Edits to a minibinder against a YtkA-like domain-containing protein from Gracilibacillus

Target sequence: MKRNWIWLMAVLLMACSPNQVEESSAELYHTEIPLKAKFDLPSEVLPEQEMDMGFLLTQNGKPVENLTNVKLRIWQDQHEDKAVEVIVPYAQDGWYRTNMTLEEDGIYYMQLVANTETSSIMPTKRFIAGELTSEELEQLEKSSKTEPEEHHHGEHH

Starting binder: GRRIEVSVKVRQVKLENNETAFEVDVEIVVRDEDNGGKILSISPWRLTVPSGKAAEVEDKQNRIRIRGTAYEDGSARVEVEVEPLQ

Predicted structure:
Amino acid sequence: MKRNWIWLMAVLLMACSPNQVEESSAELYHTEIPLKAKFDLPSEVLPEQEMDMGFLLTQNGKPVENLTNVKLRIWQDQHEDKAVEVIVPYAQDGWYRTNMTLEEDGIYYMQLVANTETSSIMPTKRFIAGELTSEELEQLEKSSKTEPEEHHHGEHH
Amino acid sequence: GRRIEVSVKVRQVKLENNETAFEVDVEIVVRDEDNGGKILSISPWRLTVPSGKAAEVEDKQNRIRIRGTAYEDGSARVEVEVEPLQ
């Protein structure tokens, strides 16, 4: 049960107040049904072994069936220009499944691209294949720690 | 108990069809407060959502919902909601 006080909501506003007061909000409510993607990935990924991947697509509480243009892009960290793209075929009950074999240890990203008539989603997830070097582990830990602390500007004056 | 730390970065981008979209990096770190703040998990995500659309992703640990809207004056509003599942 998740009734603890651990819920987080962040709203990022990038400036100006909108001028619209009489906008048709009813249309916005009707177009705000999200396409949802659930990732079913192996707990361990090793190079030169088949990696089975599943993606459950739902919208309005219902499975999204028979899409033919669901794509998966996979690339190694810092090498997105060499990404591999594959079509992820529909299996059943909103599930899209495929498999792939990676050749090298490292930090990887995968991006699922799915479009329905009313919605689009392009989530990207980081994952690790095999063993990382000590440098890669350190870089991973440093990048996760440093980003929330950049609000301090006292030194500029 | 557990402490959940969320960091969010947003970048406005153009898709190949010139449609405005938001590239949102979400990193979720779960720490064990009963054990010196030891990291229990790190869940990095990047979601790209076209302006005016919403997207939701989920794995075994978290549900993330994003909505972004770009306005004609060049401003934007991006909402990010993170719900832990375990």

In the starting model, binder strands 3 and 4 lay against target residues 32–39 and 120–126, a surface of exposed strand edges with both hydrophobic and charged side chains. Binder strands 1 and 6 met the target's hydrophobic N-terminal segment. All structures and outcomes were computed rather than measured, each effect coming from a comparison of predicted interfaces. Residues below belong to the binder unless assigned to the target.

1. E58P+S75A altered Glu58, whose backbone paired with target Ala37 and Phe39, and Ser75, which grazed target residues 14–16. Versus the starting design, the mutant was predicted to bind worse. It had no reliable pose. Proline lacks an amide hydrogen and may have broken the pairing, although the edits were not separated.

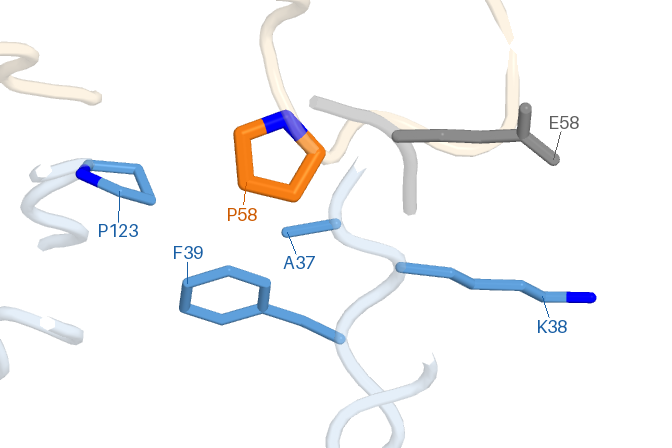
E58P laid onto the earlier pose, with the old side chain gray, the new one orange, and target Ala37, Lys38, Phe39 and Pro123 blue. The close-ups each come from a single predicted structure, whose polar contacts are dashed; the text goes by what most predictions agree on, which may be fewer bonds.

2. R46Q replaced an arginine that rested against target Thr124 and bonded to its backbone. Predicted affinity was essentially unaltered. In a shifted pose, Gln46 kept the backbone hydrogen bond but lost the packing, which apparently contributed little.

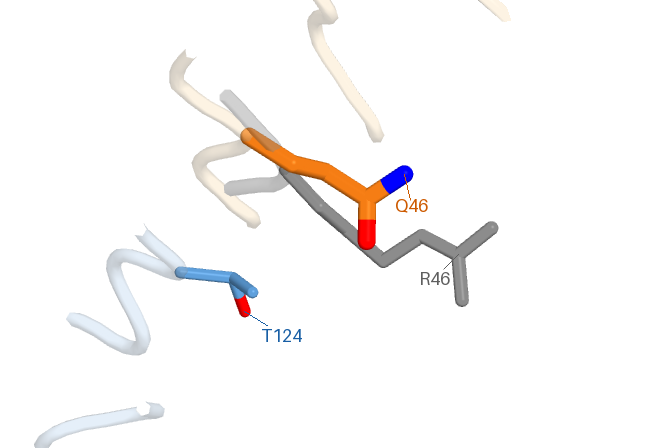
R46Q beside target Thr124.

3. E83Q neutralized a strand 6 glutamate with no persistent target contact. The edit neither helped nor hurt modelled binding. Gln83 lay against target Trp5, to no evident benefit.

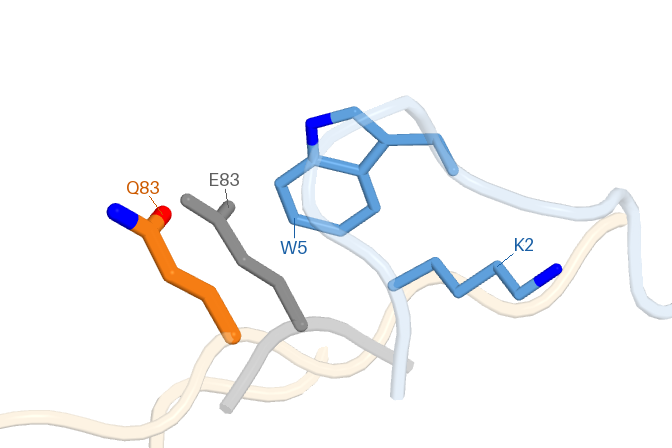
E83Q with target Lys2 and Trp5.

4. S43E put a negative charge on strand 3, where serine had no regular partner. Binding was expected to be stronger. The pose shifted and Glu43 formed a salt bridge with target Lys125, so charge pairing was the likely reason. This mutant became the current lead.

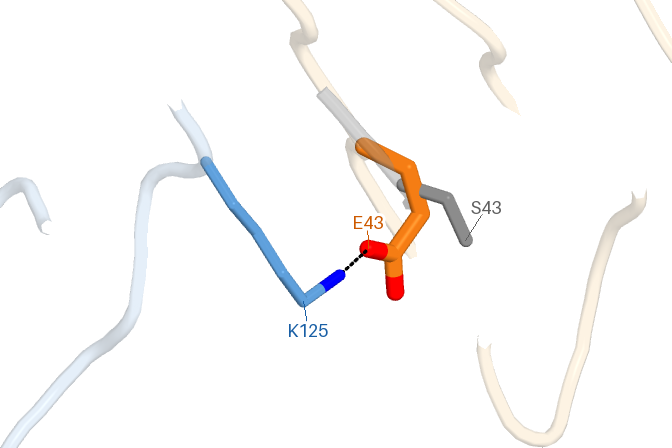
S43E beside target Lys125.

5. A54V enlarged a strand 4 alanine that sat against target Pro34. Versus the current lead, it was predicted to bind worse. Val54 still met the proline, but the binder moved, suggesting little room for a branched side chain.

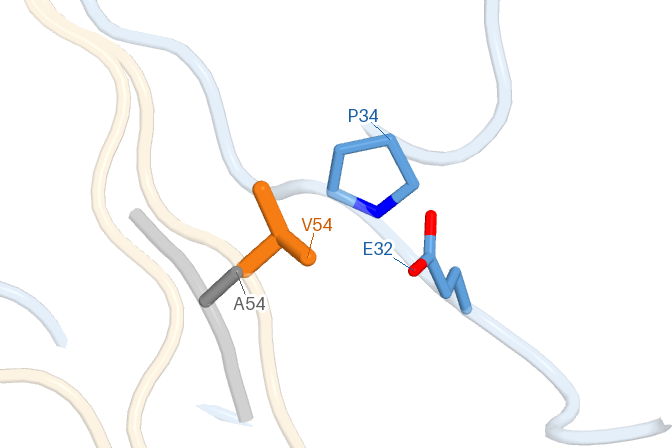
A54V with target Glu32 and Pro34.

6. I4V shortened a strand 1 residue that only brushed target Ile6 in the current lead. Computed affinity stayed about level. The pose changed and that contact lapsed, so it had probably been dispensable.

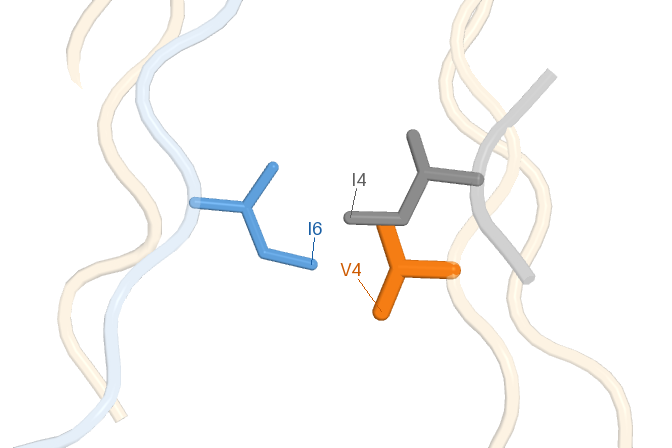
I4V with target Ile6.

7. A54S added a hydroxyl to the alanine facing target Pro34. The edit hurt predicted binding. In an altered pose, Ser54 hydrogen-bonded to target Glu32 and Arg46 settled against target Thr124. These contacts apparently could not replace a small nonpolar group beside the proline.

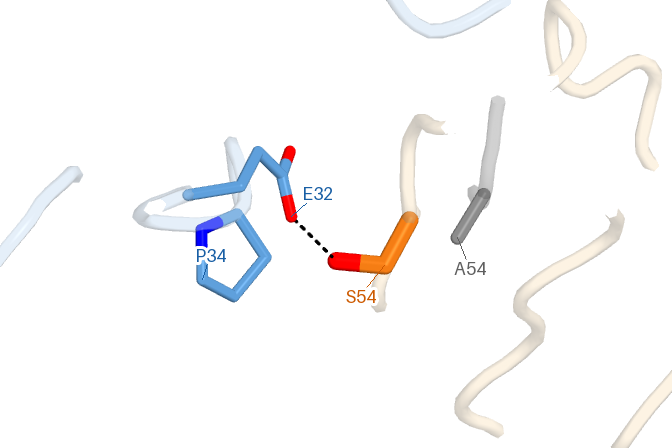
A54S with target Glu32 and Pro34.

8. V8I+L47F enlarged Val8, by then without a lasting contact, and Leu47, which leaned on target Pro123. Binding was expected to be neither stronger nor weaker. The pose shifted, with Ile8 skimming target Leu8 and Ala10, Phe47 staying on the proline, and Lys53 gaining a salt bridge to target Glu32. Position 47 seemed to tolerate a larger hydrophobic group.

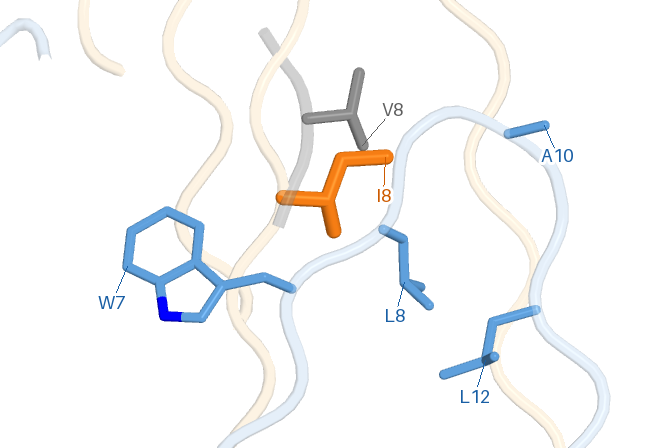
V8I with target Trp7, Leu8, Ala10 and Leu12.

9. A54S+V82A changed the alanine against target Pro34 and a valine that lightly touched target residues 6–8. The pair was predicted to bind worse than the current lead. The binder moved, leaving Ser54 with glancing contacts and Ala82 with no stable ones. Val57 reached target Phe39, and Arg65 replaced Arg63 near the similarly charged target Lys36. Given its result alone, A54S could have accounted for the loss.

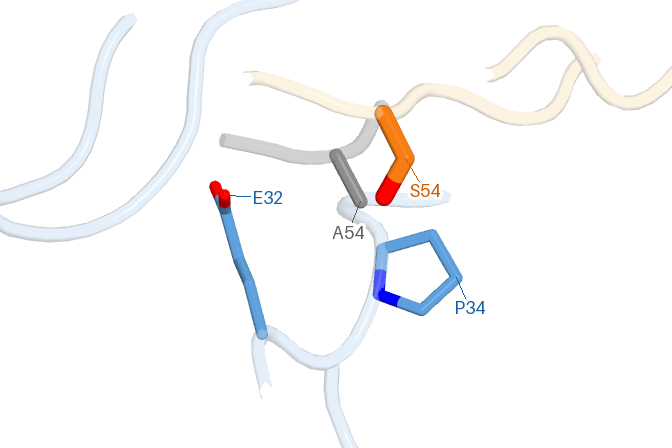
A54S near target Glu32 and Pro34.

10. P44A removed a strand 3 proline that lay against target Arg126. Predicted affinity was greatly improved. Ala44 kept that packing and added a backbone hydrogen bond to the arginine, which also gained a salt bridge from Glu27. Restoring the amide hydrogen probably let the strand pairing extend. The edit joined S43E in the current lead.

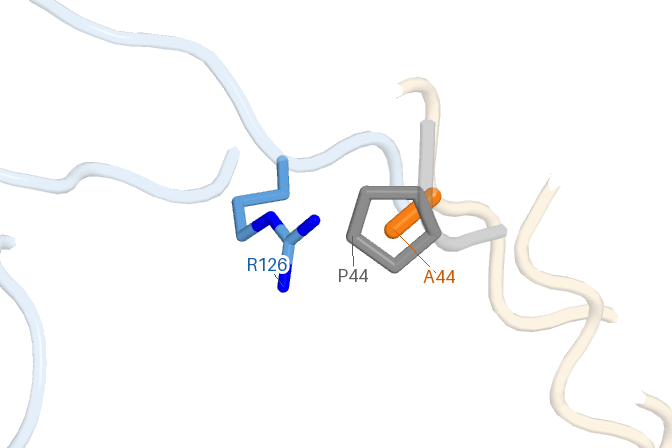
P44A beside target Arg126.

11. G52D+K53R changed strand 4 neighbours at target Glu32, which the glycine grazed and the lysine pressed against. Together they neither helped nor hurt computed binding. Asp52 brushed target Thr31 and Glu32, Arg53 brushed target Thr118, and Glu81 left target Trp7. The exchanged contacts seemed peripheral.

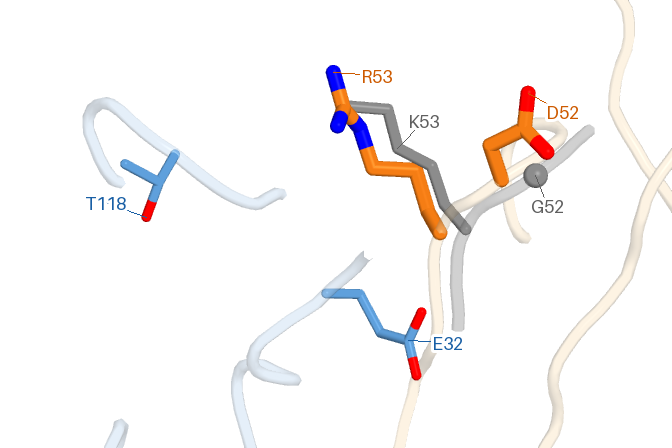
G52D+K53R with target Glu32 and Thr118.

12. E43W+V78W replaced the glutamate paired with target Lys125 and a valine in faint contact with target residues 10–12. Binding was expected to be weaker. Trp43 merely grazed target Arg126, and Trp78 found no regular partner. The shifted pose brought Ile42 onto target Leu140, Val57 onto target Phe39, and Glu56 into backbone pairing with target Leu35. The lost salt bridge was a plausible cause, though either tryptophan could have contributed.

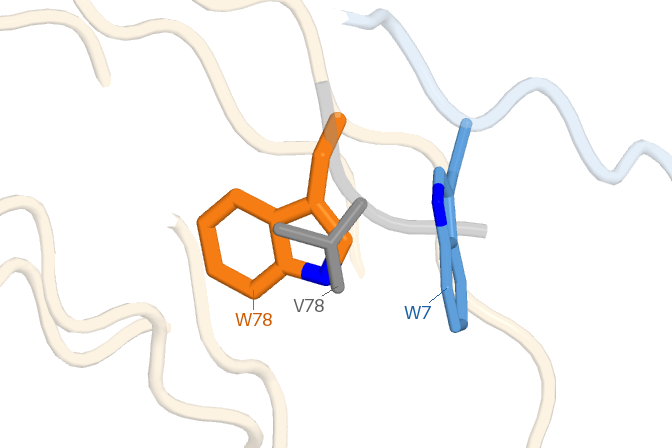
V78W with target Trp7, the old binder laid onto the new pose.

13. E72P altered a loop residue with no sustained target contact. The mutant was predicted to bind about as well as the current lead. Pro72 made none either, and the loop presumably accommodated its rigidity.

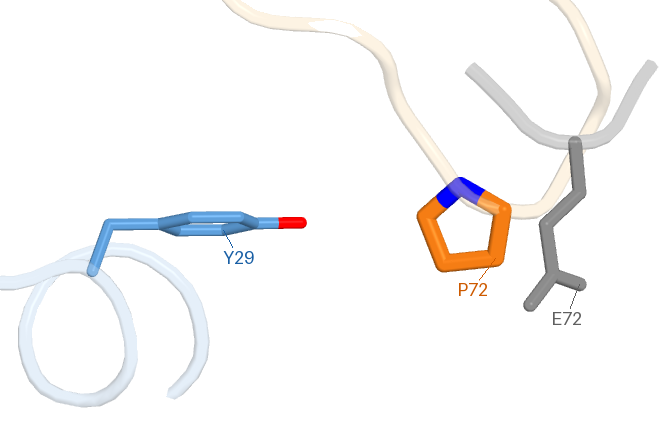
E72P with target Tyr29.

14. E58F replaced the glutamate that lay along target Lys38 while its backbone bonded to target Ala37 and Phe39. Modelled affinity was compromised. In a shifted pose, Phe58 kept those bonds and packed against target Ala37 and Lys38. The contacts did not explain the loss, although an acid may better suit the nearby target lysines.

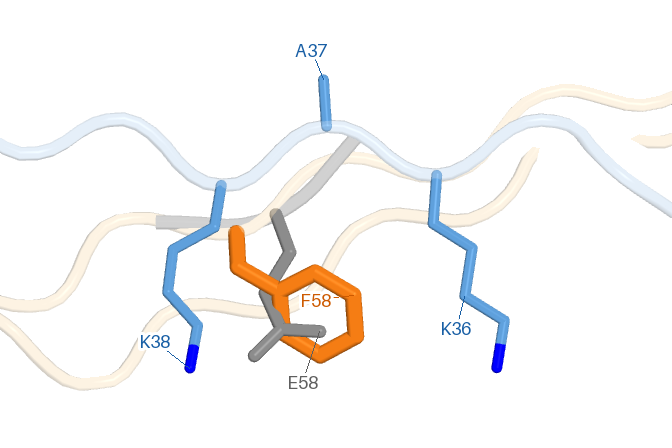
E58F with target Lys36, Ala37 and Lys38.

15. V13I+A55Q changed Val13, which lacked a stable contact, and Ala55, which sat on target Ile121. The pair helped predicted binding. Ile13 remained unengaged and Gln55 stayed on the target isoleucine, while Val6 and Glu81 left target Leu8 and Trp7, respectively. Glutamine's longer chain may have covered its partner better, but neither edit was tested alone. Both entered the current lead.

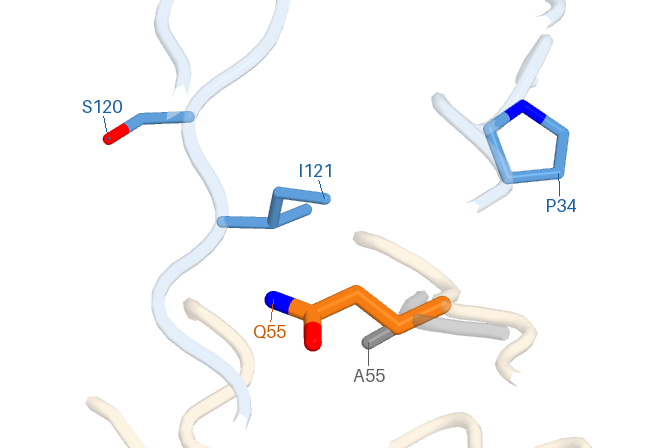
A55Q with target Pro34, Ser120 and Ile121.

16. W45D replaced the strand 3 tryptophan that spanned target Phe39, Pro123 and Lys125. Binding was expected to be far weaker. Asp45 formed a salt bridge with that lysine, and the binder shifted so that Val57 met target Phe39 and Glu58 paired with target Lys36. The new charge pairs apparently could not replace a broad ring covering nonpolar surface.

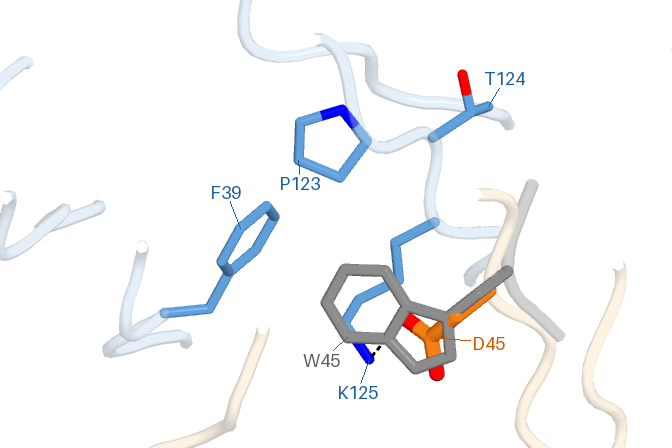
W45D with target Phe39, Pro123, Thr124 and Lys125.

17. V82T introduced a hydroxyl on strand 6, where valine no longer held a consistent contact. Versus the current lead, it was predicted to bind worse. Thr82 skimmed target residues 5–7 and the pose changed. Glu56 gained a backbone bond to target Leu35 and Glu58 a salt bridge to target Lys36, but Trp45 came off target Pro123. That distant loss may have mattered, though its link to the edit was unclear.

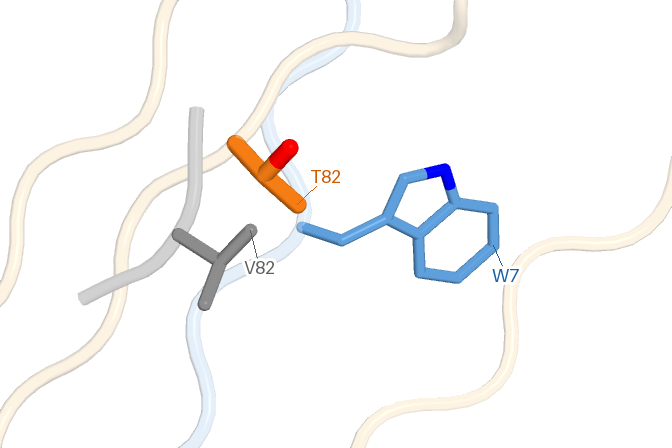
V82T with target Trp7, the old binder laid onto the new pose.

The best design was mutant 15, carrying V13I+S43E+P44A+A55Q. It had a confidently modelled interface and was predicted to bind far better than the start.

Final binder: GRRIEVSVKVRQIKLENNETAFEVDVEIVVRDEDNGGKILSIEAWRLTVPSGKAQEVEDKQNRIRIRGTAYEDGSARVEVEVEPLQ

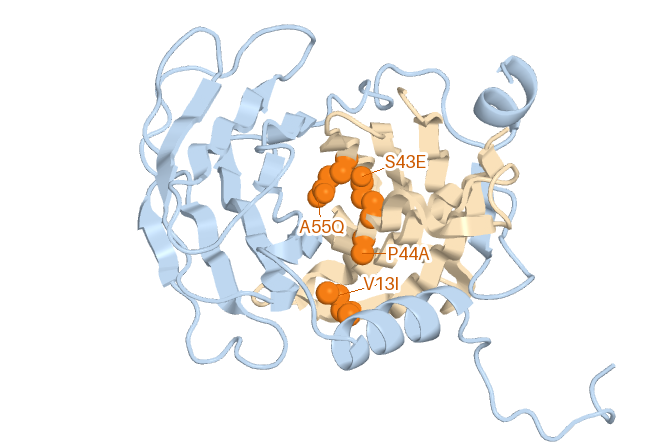
The final complex, with the target pale blue, the binder pale orange, and side chains that differ from the start as orange spheres.

The predictions favored a binder whose strands 3 and 4 paired with the target's strand edges, positions 44 and 46 bonding to target Arg126 and Thr124, and positions 56 and 58 to the stretch from target Ala37 to Phe39. They favored tryptophan at 45, with hydrophobic residues at 47 and 57 joining it around target Pro123. Acids complemented the target's basic residues: Glu43 and Asp59 at target Lys125, Glu27 at target Arg126, Glu56 at target Lys36, and Glu58 beside target Lys38. Alanine was preferred at 44 and 54, and glutamine at 55 was favored in company with Ile13.

The predictions argued against proline at the pairing positions, a small acid at 45, phenylalanine at 58, a branched or polar residue at 54, and threonine at 82. Added contacts with the target's N-terminal segment brought no predicted gain, and the final interface did not include that segment.